# Reshaping a nanobody against a bacterial UBA domain-containing protein

Our target is a bacterial UBA domain-containing protein: MKRISEINPLGNERPNPSEETREKLRRERLQREKDEGYQMLVELCNLGEYDMAQQLANRSCNWGYEIVDGIVMETID

Our starting nanobody, numbered sequentially along its chain: QLQLVESGGGLVQAGGSMRLSCAASRNIVAGYMGWHRQAPGKQRELVAKIVLTSTDYADSVKGRFTISRDNTKNTVYLQMNSLKVEDTAVYYCAAGNAQGNISYWGQGTQVTVSS

Computed backbone of the complex, before any changes:
């Protein structure tokens, strides 16, 4: 019924155009979400709500931001 | 948590140009980045700042100085054109929150403008 496990076991295949399109859209969505997170953190910091900004950054650690002394910085990997 | 290191200062003739650089030890995405200066016997004063995308300048330097940043190098610049003897001072890089509360200062770089 299904033979999905052997479609491309060790291939060096290039993605087909629809796969490239899906990956591009995925990257664009993730970047948009990071940009929106940046705007929320900036707005909270503009209001002086640094504790809330830190809590938001902690819950969304995949954005790669943190608050240090009220400054939005990229996290250190 | 953040170190700021200024460079680019020195001697320059009046009418000349100079660019100061401030290297930050971390990538600052949002907050206050600015240049302040202190001449002998005077209080430290704001020269130029960036908060988010907004820039602002002291009246005495408008049209002559430009602040900019390069996120790829974690660096903020101060381009100083048409320098005057009264621009002579120690220039400090500063970083802080969006409310203007400064938490980090560089060690300063001397700019001397001779006539």

Every structure and binding outcome here comes from computation rather than measurement.

## Step 1: N97F, S103E and Y104R

We begin in the binder's CDR3. Asn97 hydrogen-bonds to target Tyr50 and touches Gly70, Ser103 rests against Asp69, and Tyr104 hydrogen-bonds to Asp69 and touches Ile71. The three mutations are predicted to leave the nanobody less able to bind. No reliable pose emerges, and we cannot divide the blame.

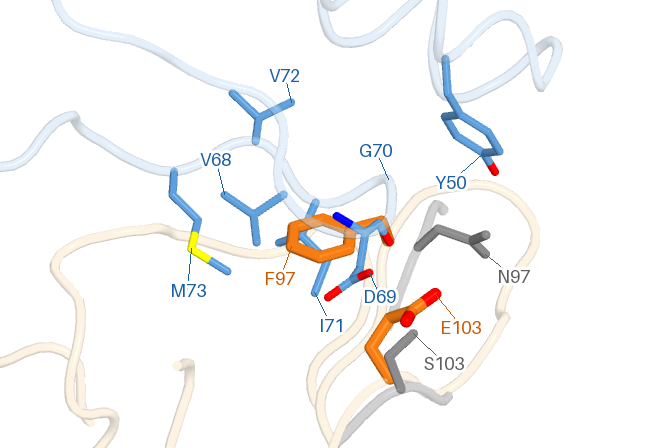
N97F and S103E, laid onto the earlier pose near target Tyr50 and Asp69, with old side chains gray, new ones orange and target residues blue. Only one of the repeated predictions is pictured each time, with dashes for its possible hydrogen bonds; only those that persist from model to model count as bonds in the text.

## Step 2: N97L

Now only binder Asn97, Tyr50's partner, changes. In the model, N97L binds worse than the running best, still our starting design. Its placement is uncertain, but leucine is similar in size, so losing the polar amide may be the cost.

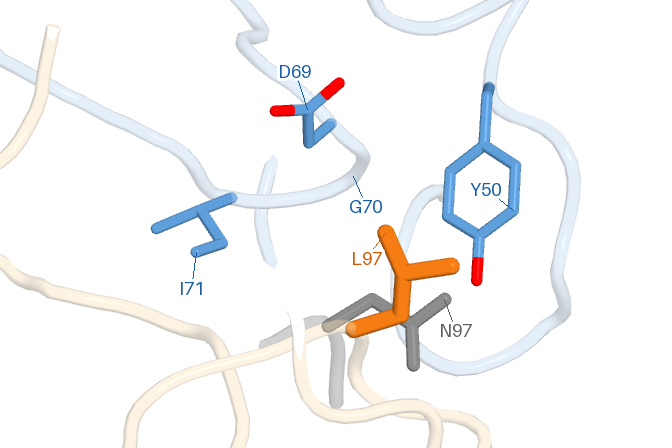
N97L beside target Tyr50 and Gly70.

## Step 3: G96K

Next door, binder Gly96 only grazes target Ile71. With lysine there, the predicted change in binding is a decrease. The model settles on no pose; perhaps a long, charged side chain has nowhere to go.

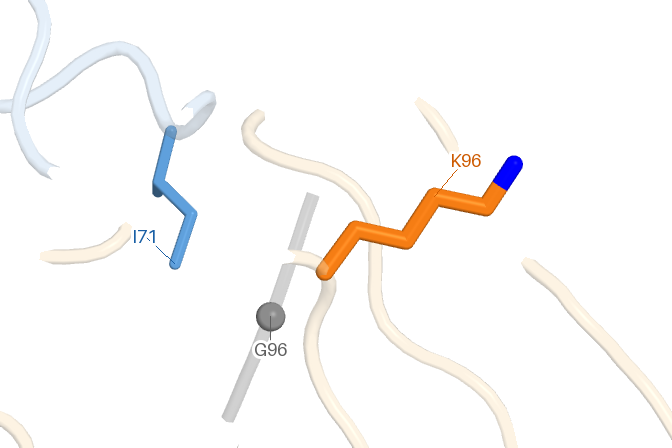
G96K beside target Ile71.

## Step 4: G96Y

What about an aromatic ring at that position, near target Ile71? Versus the running best, G96Y is expected to be the weaker binder. We have no dependable contacts, but charge alone seems not to be the issue.

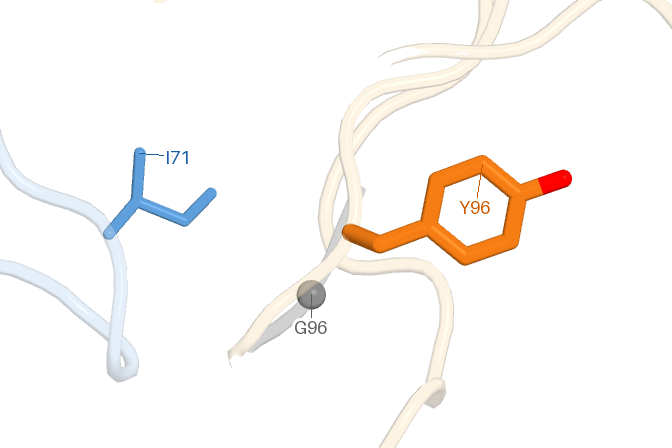
G96Y beside target Ile71.

## Step 5: G96S

Serine adds only a small side chain to that glycine beside target Ile71. G96S is predicted to reduce the nanobody's ability to bind. The pose is again unresolved. Possibly space is very tight, or the loop needs a backbone shape that glycine adopts most easily.

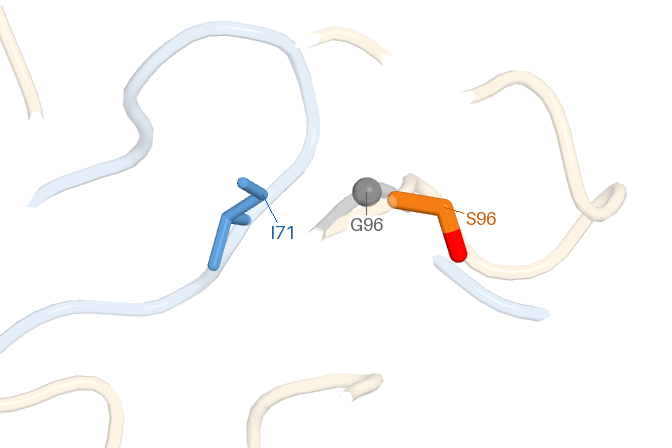
G96S laid onto the earlier pose, beside target Ile71.

## Step 6: Q99F

Further along CDR3, Gln99 hydrogen-bonds to the backbone of target Asn46. Q99F is modelled as about as good a binder as the running best, which we keep. The ring lies against target Gly48 and Tyr50, so new packing may offset the lost bond.

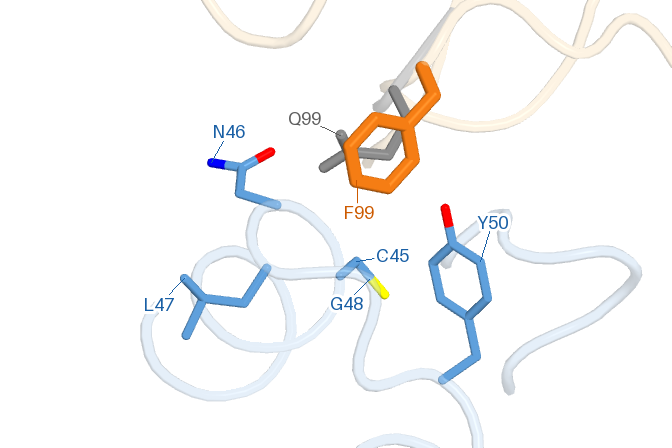
Q99F near target Asn46, Gly48 and Tyr50.

## Step 7: A98E

Binder Ala98 touches Asn46, on a target helix. For A98E, the computed change in binding is an increase, and we carry it forward. Glutamate contacts both Cys45 and Asn46 and hydrogen-bonds to the Asn46 backbone, so its longer reach probably helps.

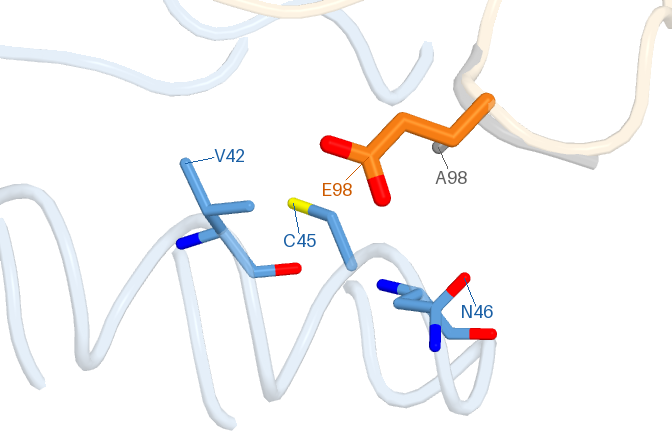
A98E near target Val42, Cys45 and Asn46.

## Step 8: A30G

Over in CDR1, Ala30 sits against target Val72, their backbones hydrogen-bonded. Versus the running best, A30G is predicted to be the weaker binder. No trustworthy pose results. Glycine can still make backbone bonds, so the loss may reflect packing that nothing nearby replaces.

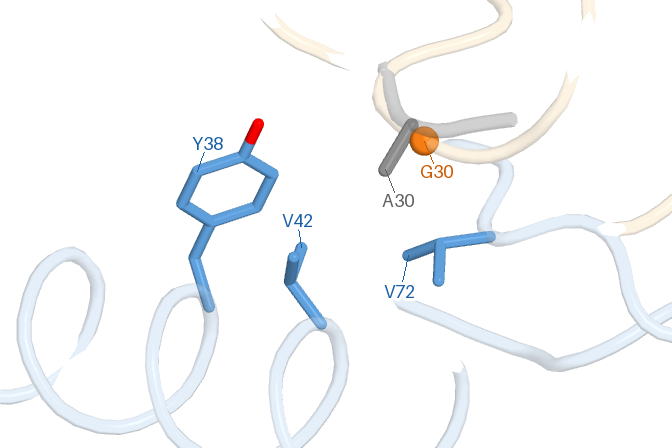
A30G near target Tyr38, Val42 and Val72.

## Step 9: G96M

We return to binder Gly96, at the edge of target Ile71, with flexible, nonpolar methionine. This is predicted to leave the nanobody far less able to bind. There is no clear pose, but four quite different replacements now suggest that this position wants no side chain.

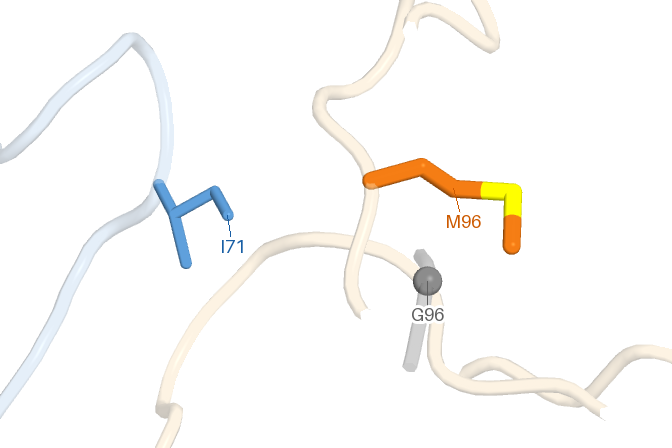
G96M beside target Ile71.

## Step 10: N97I

Isoleucine replaces binder Asn97, which contacts target Tyr50 and Gly70. In the model, N97I is a far worse binder than the running best. It cannot be placed reliably. Like leucine it lacks the amide, and branching close to the backbone may also strain the loop.

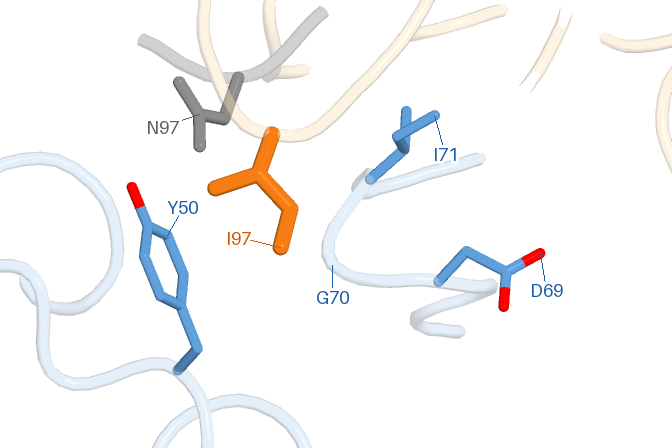
N97I beside target Tyr50 and Gly70.

## Step 11: A30F

Binder Ala30, against target Val72, now becomes phenylalanine. The predicted change in binding is a large increase, giving us a new running best.

Phe30 keeps the Val72 contacts and reaches the target helix at Val42, Cys45 and Asn46, apparently filling space between helix and strand. Its binder neighbours adjust: Glu98 trades packing against Asn46 for packing and a hydrogen bond with Tyr50, Leu52 leaves Val42, and Gln99 loses its bond to Asn46.

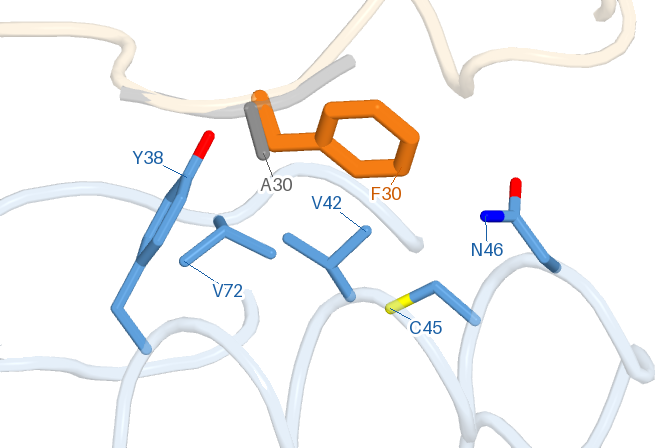
A30F among target Val42, Cys45, Asn46 and Val72.

## Step 12: G96M, E98F and Q99G

In CDR3, Gly96 grazes target Ile71, Glu98 contacts Cys45 and Tyr50, and Gln99 brushes Asn46 and Tyr50. Versus the running best, this triple variant is expected to be much the weaker binder. No firm pose emerges. G96M is a suspect, having hurt alone, so we learn little about the other two.

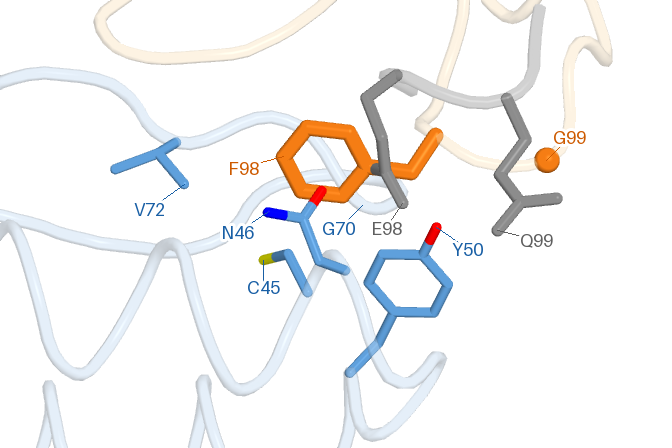
E98F and Q99G laid onto the earlier pose, near target Cys45, Asn46 and Tyr50.

## Step 13: I28E, F30W and S103T

Binder Ile28 leans on target Ile71, Phe30 spans the helix and Val72, and Ser103 touches Asp69. These mutations are predicted to leave the nanobody far less able to bind.

It adopts a different pose, with Glu28 skimming target Met52 and Gln55, Trp30 skimming Met40 and Arg59, and Thr103 making no lasting contact. A charge against Ile71 or an oversized ring could each disrupt the original site.

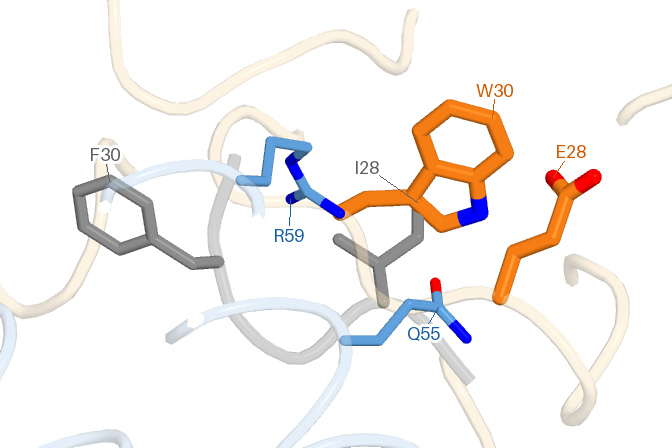
F30W and I28E, with the old binder laid onto the new pose, near target Gln55 and Arg59.

## Step 14: F30G, V51I and E98F

Here binder Phe30 gives up its ring between the target helix and Val72, while Glu98, against Cys45 and Tyr50, acquires one. Val51, in CDR2, has no stable target contact. This variant is modelled as a better binder than the running best, and we carry all three mutations forward.

Phe98 covers target Val42, Cys45, Asn46, Tyr50 and Val72, and its backbone hydrogen-bonds to Tyr50. Gly30 keeps the backbone bond to Val72, and Ile51 stays off the interface. Binder Leu52 regains Val42, Gln99 bonds to the Cys45 and Asn46 backbones, and Asn97 loses its bond to Tyr50.

Notice that CDR3 now supplies a ring to much the same patch that CDR1 covered. That may be why glycine is now tolerated at position 30, though we cannot credit any mutation alone.

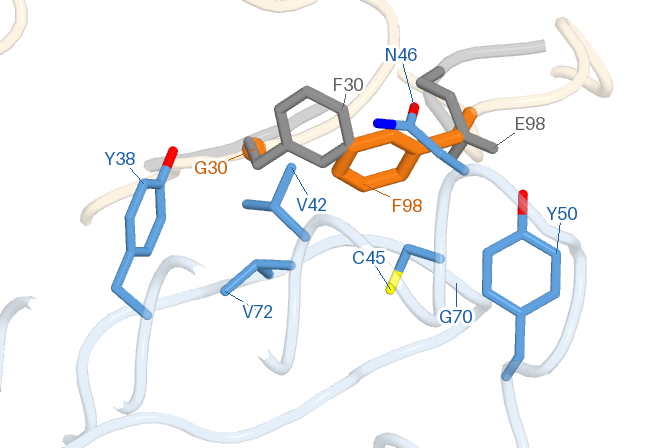
E98F and F30G among target Val42, Cys45, Asn46, Tyr50 and Val72.

## Step 15: V29H

In CDR1, Val29 nestles among target Tyr38, Tyr65, Val72, Met73 and Glu74, its backbone bonding to Tyr38 and Val72. For V29H, the computed change in binding is a large decrease. We get no reliable pose; the larger, more polar histidine probably fits this snug site poorly.

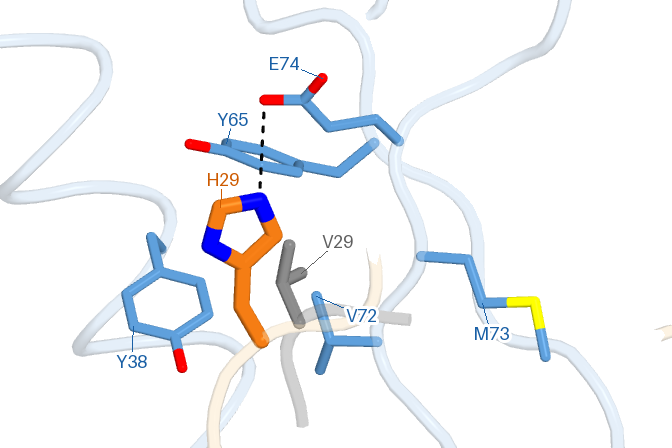
V29H among target Tyr38, Tyr65 and Val72.

## Step 16: F98S

Binder Phe98, which bridges the target helix and Val72, becomes serine. Versus the running best, F98S is predicted to bind far more weakly. Its placement is uncertain, but with glycine at position 30, presumably neither loop fills the patch.

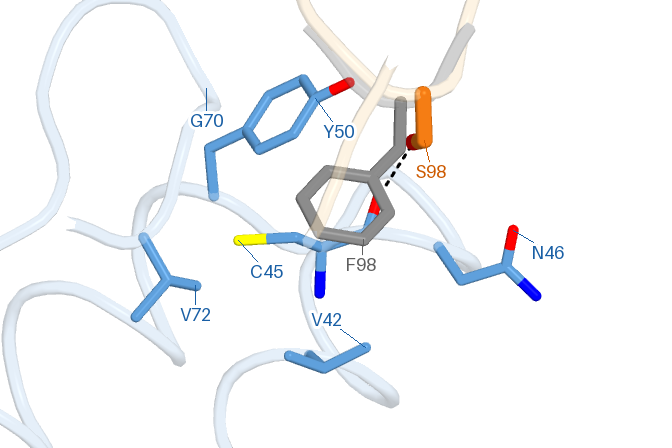
F98S among target Val42, Cys45, Tyr50 and Val72.

## Step 17: G30A, L52G and F98Y

All three binder loops change: Gly30 bonds to target Val72, Leu52 touches Val42, and Phe98 lies between them and Tyr50. The combination is expected to leave the nanobody far less able to bind.

Ala30 keeps the backbone bond and touches Tyr38 and Val72, but Gly52 loses Val42, and Tyr98 retains only Val42, Cys45 and Asn46. Backbone bonds from binder Val29 to Tyr38 and from Gln99 to Tyr50 also vanish. Several losses probably add up.

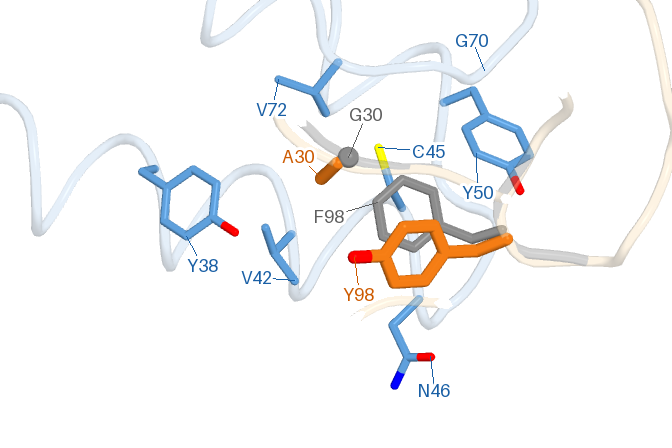
F98Y and G30A near target Tyr38, Val42, Tyr50 and Val72.

## Step 18: F98Y

Now we take F98Y alone, adding one hydroxyl to the ring that meets the target helix, Tyr50 and Val72. In the model, it binds worse than the running best.

Tyr98 again loses Tyr50 and Val72, while binder Leu52 leaves Val42 and Gln99 leaves Tyr50. The hydroxyl may be hard to bury, displacing the ring. The previous step's larger drop suggests that G30A, L52G or both added harm.

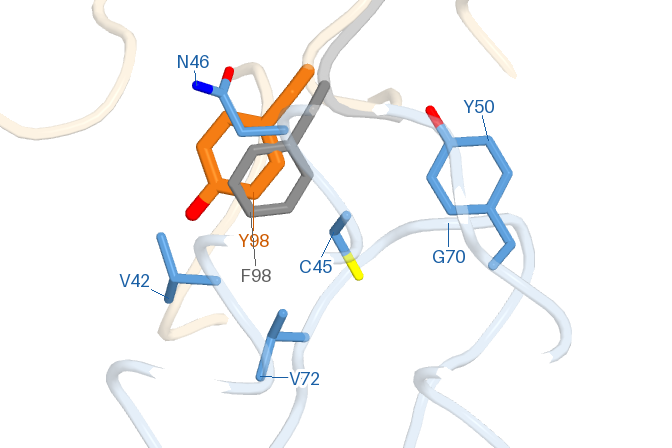
F98Y among target Val42, Asn46, Tyr50 and Val72.

## Step 19: R26Y, A95V and F98Q

In CDR1, Arg26 forms a salt bridge with target Glu66, touches Met73 and Ile76, and bonds to the Glu74 backbone. In CDR3, Ala95 grazes Ile71 and Phe98 covers the patch around Val42 and Val72. The predicted change in binding is a large decrease. Without a dependable pose, losing the salt bridge and losing the ring are both plausible causes.

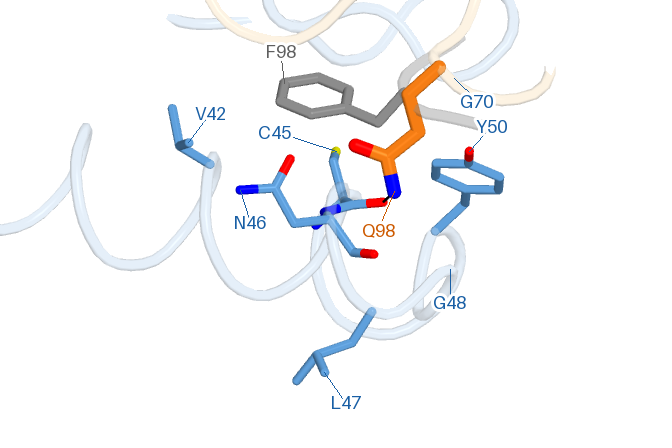
F98Q near target Val42, Cys45, Asn46 and Tyr50.

## What this target wants

Our best design comes from step 14. It differs from the start by A30G, V51I and A98F, and is predicted to bind far better: QLQLVESGGGLVQAGGSMRLSCAASRNIVGGYMGWHRQAPGKQRELVAKIILTSTDYADSVKGRFTISRDNTKNTVYLQMNSLKVEDTAVYYCAAGNFQGNISYWGQGTQVTVSS

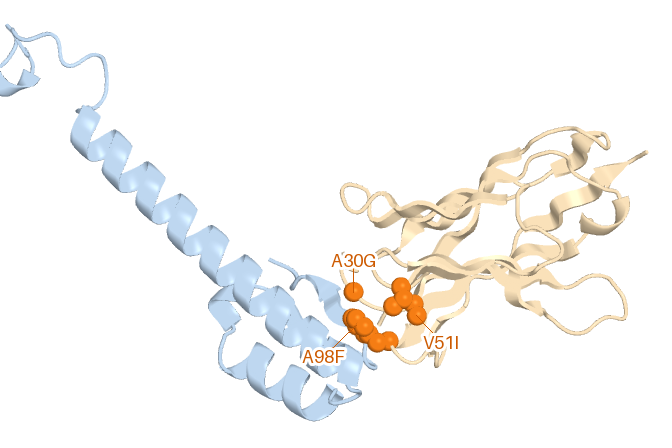
The final complex, with the target pale blue, the binder pale orange and side chains that differ from the start as orange spheres.

So what do the predictions favor? First, a phenylalanine on the target patch formed by Val42, Cys45, Asn46 and Val72. Binder position 30 or 98 can supply it, and the best design pairs Phe98 with Gly30. In that setting, tyrosine at 98 is worse and serine far worse.

Second, they favor CDR1 running along the target strand, with backbone bonds to Val72 and Glu74 and a compact, nonpolar residue at binder position 29. The best design also keeps binder Arg26 on Glu66, Ile28 on Ile71, Leu52 on Val42 and Tyr104 on Asp69, although none was mutated alone.

Finally, they favor glycine at binder position 96 and asparagine at 97, while 99 accepted phenylalanine in the starting design. By these predictions, we should avoid side chains at 96, aliphatic replacements at 97, histidine at 29, and small residues at both 30 and 98 together.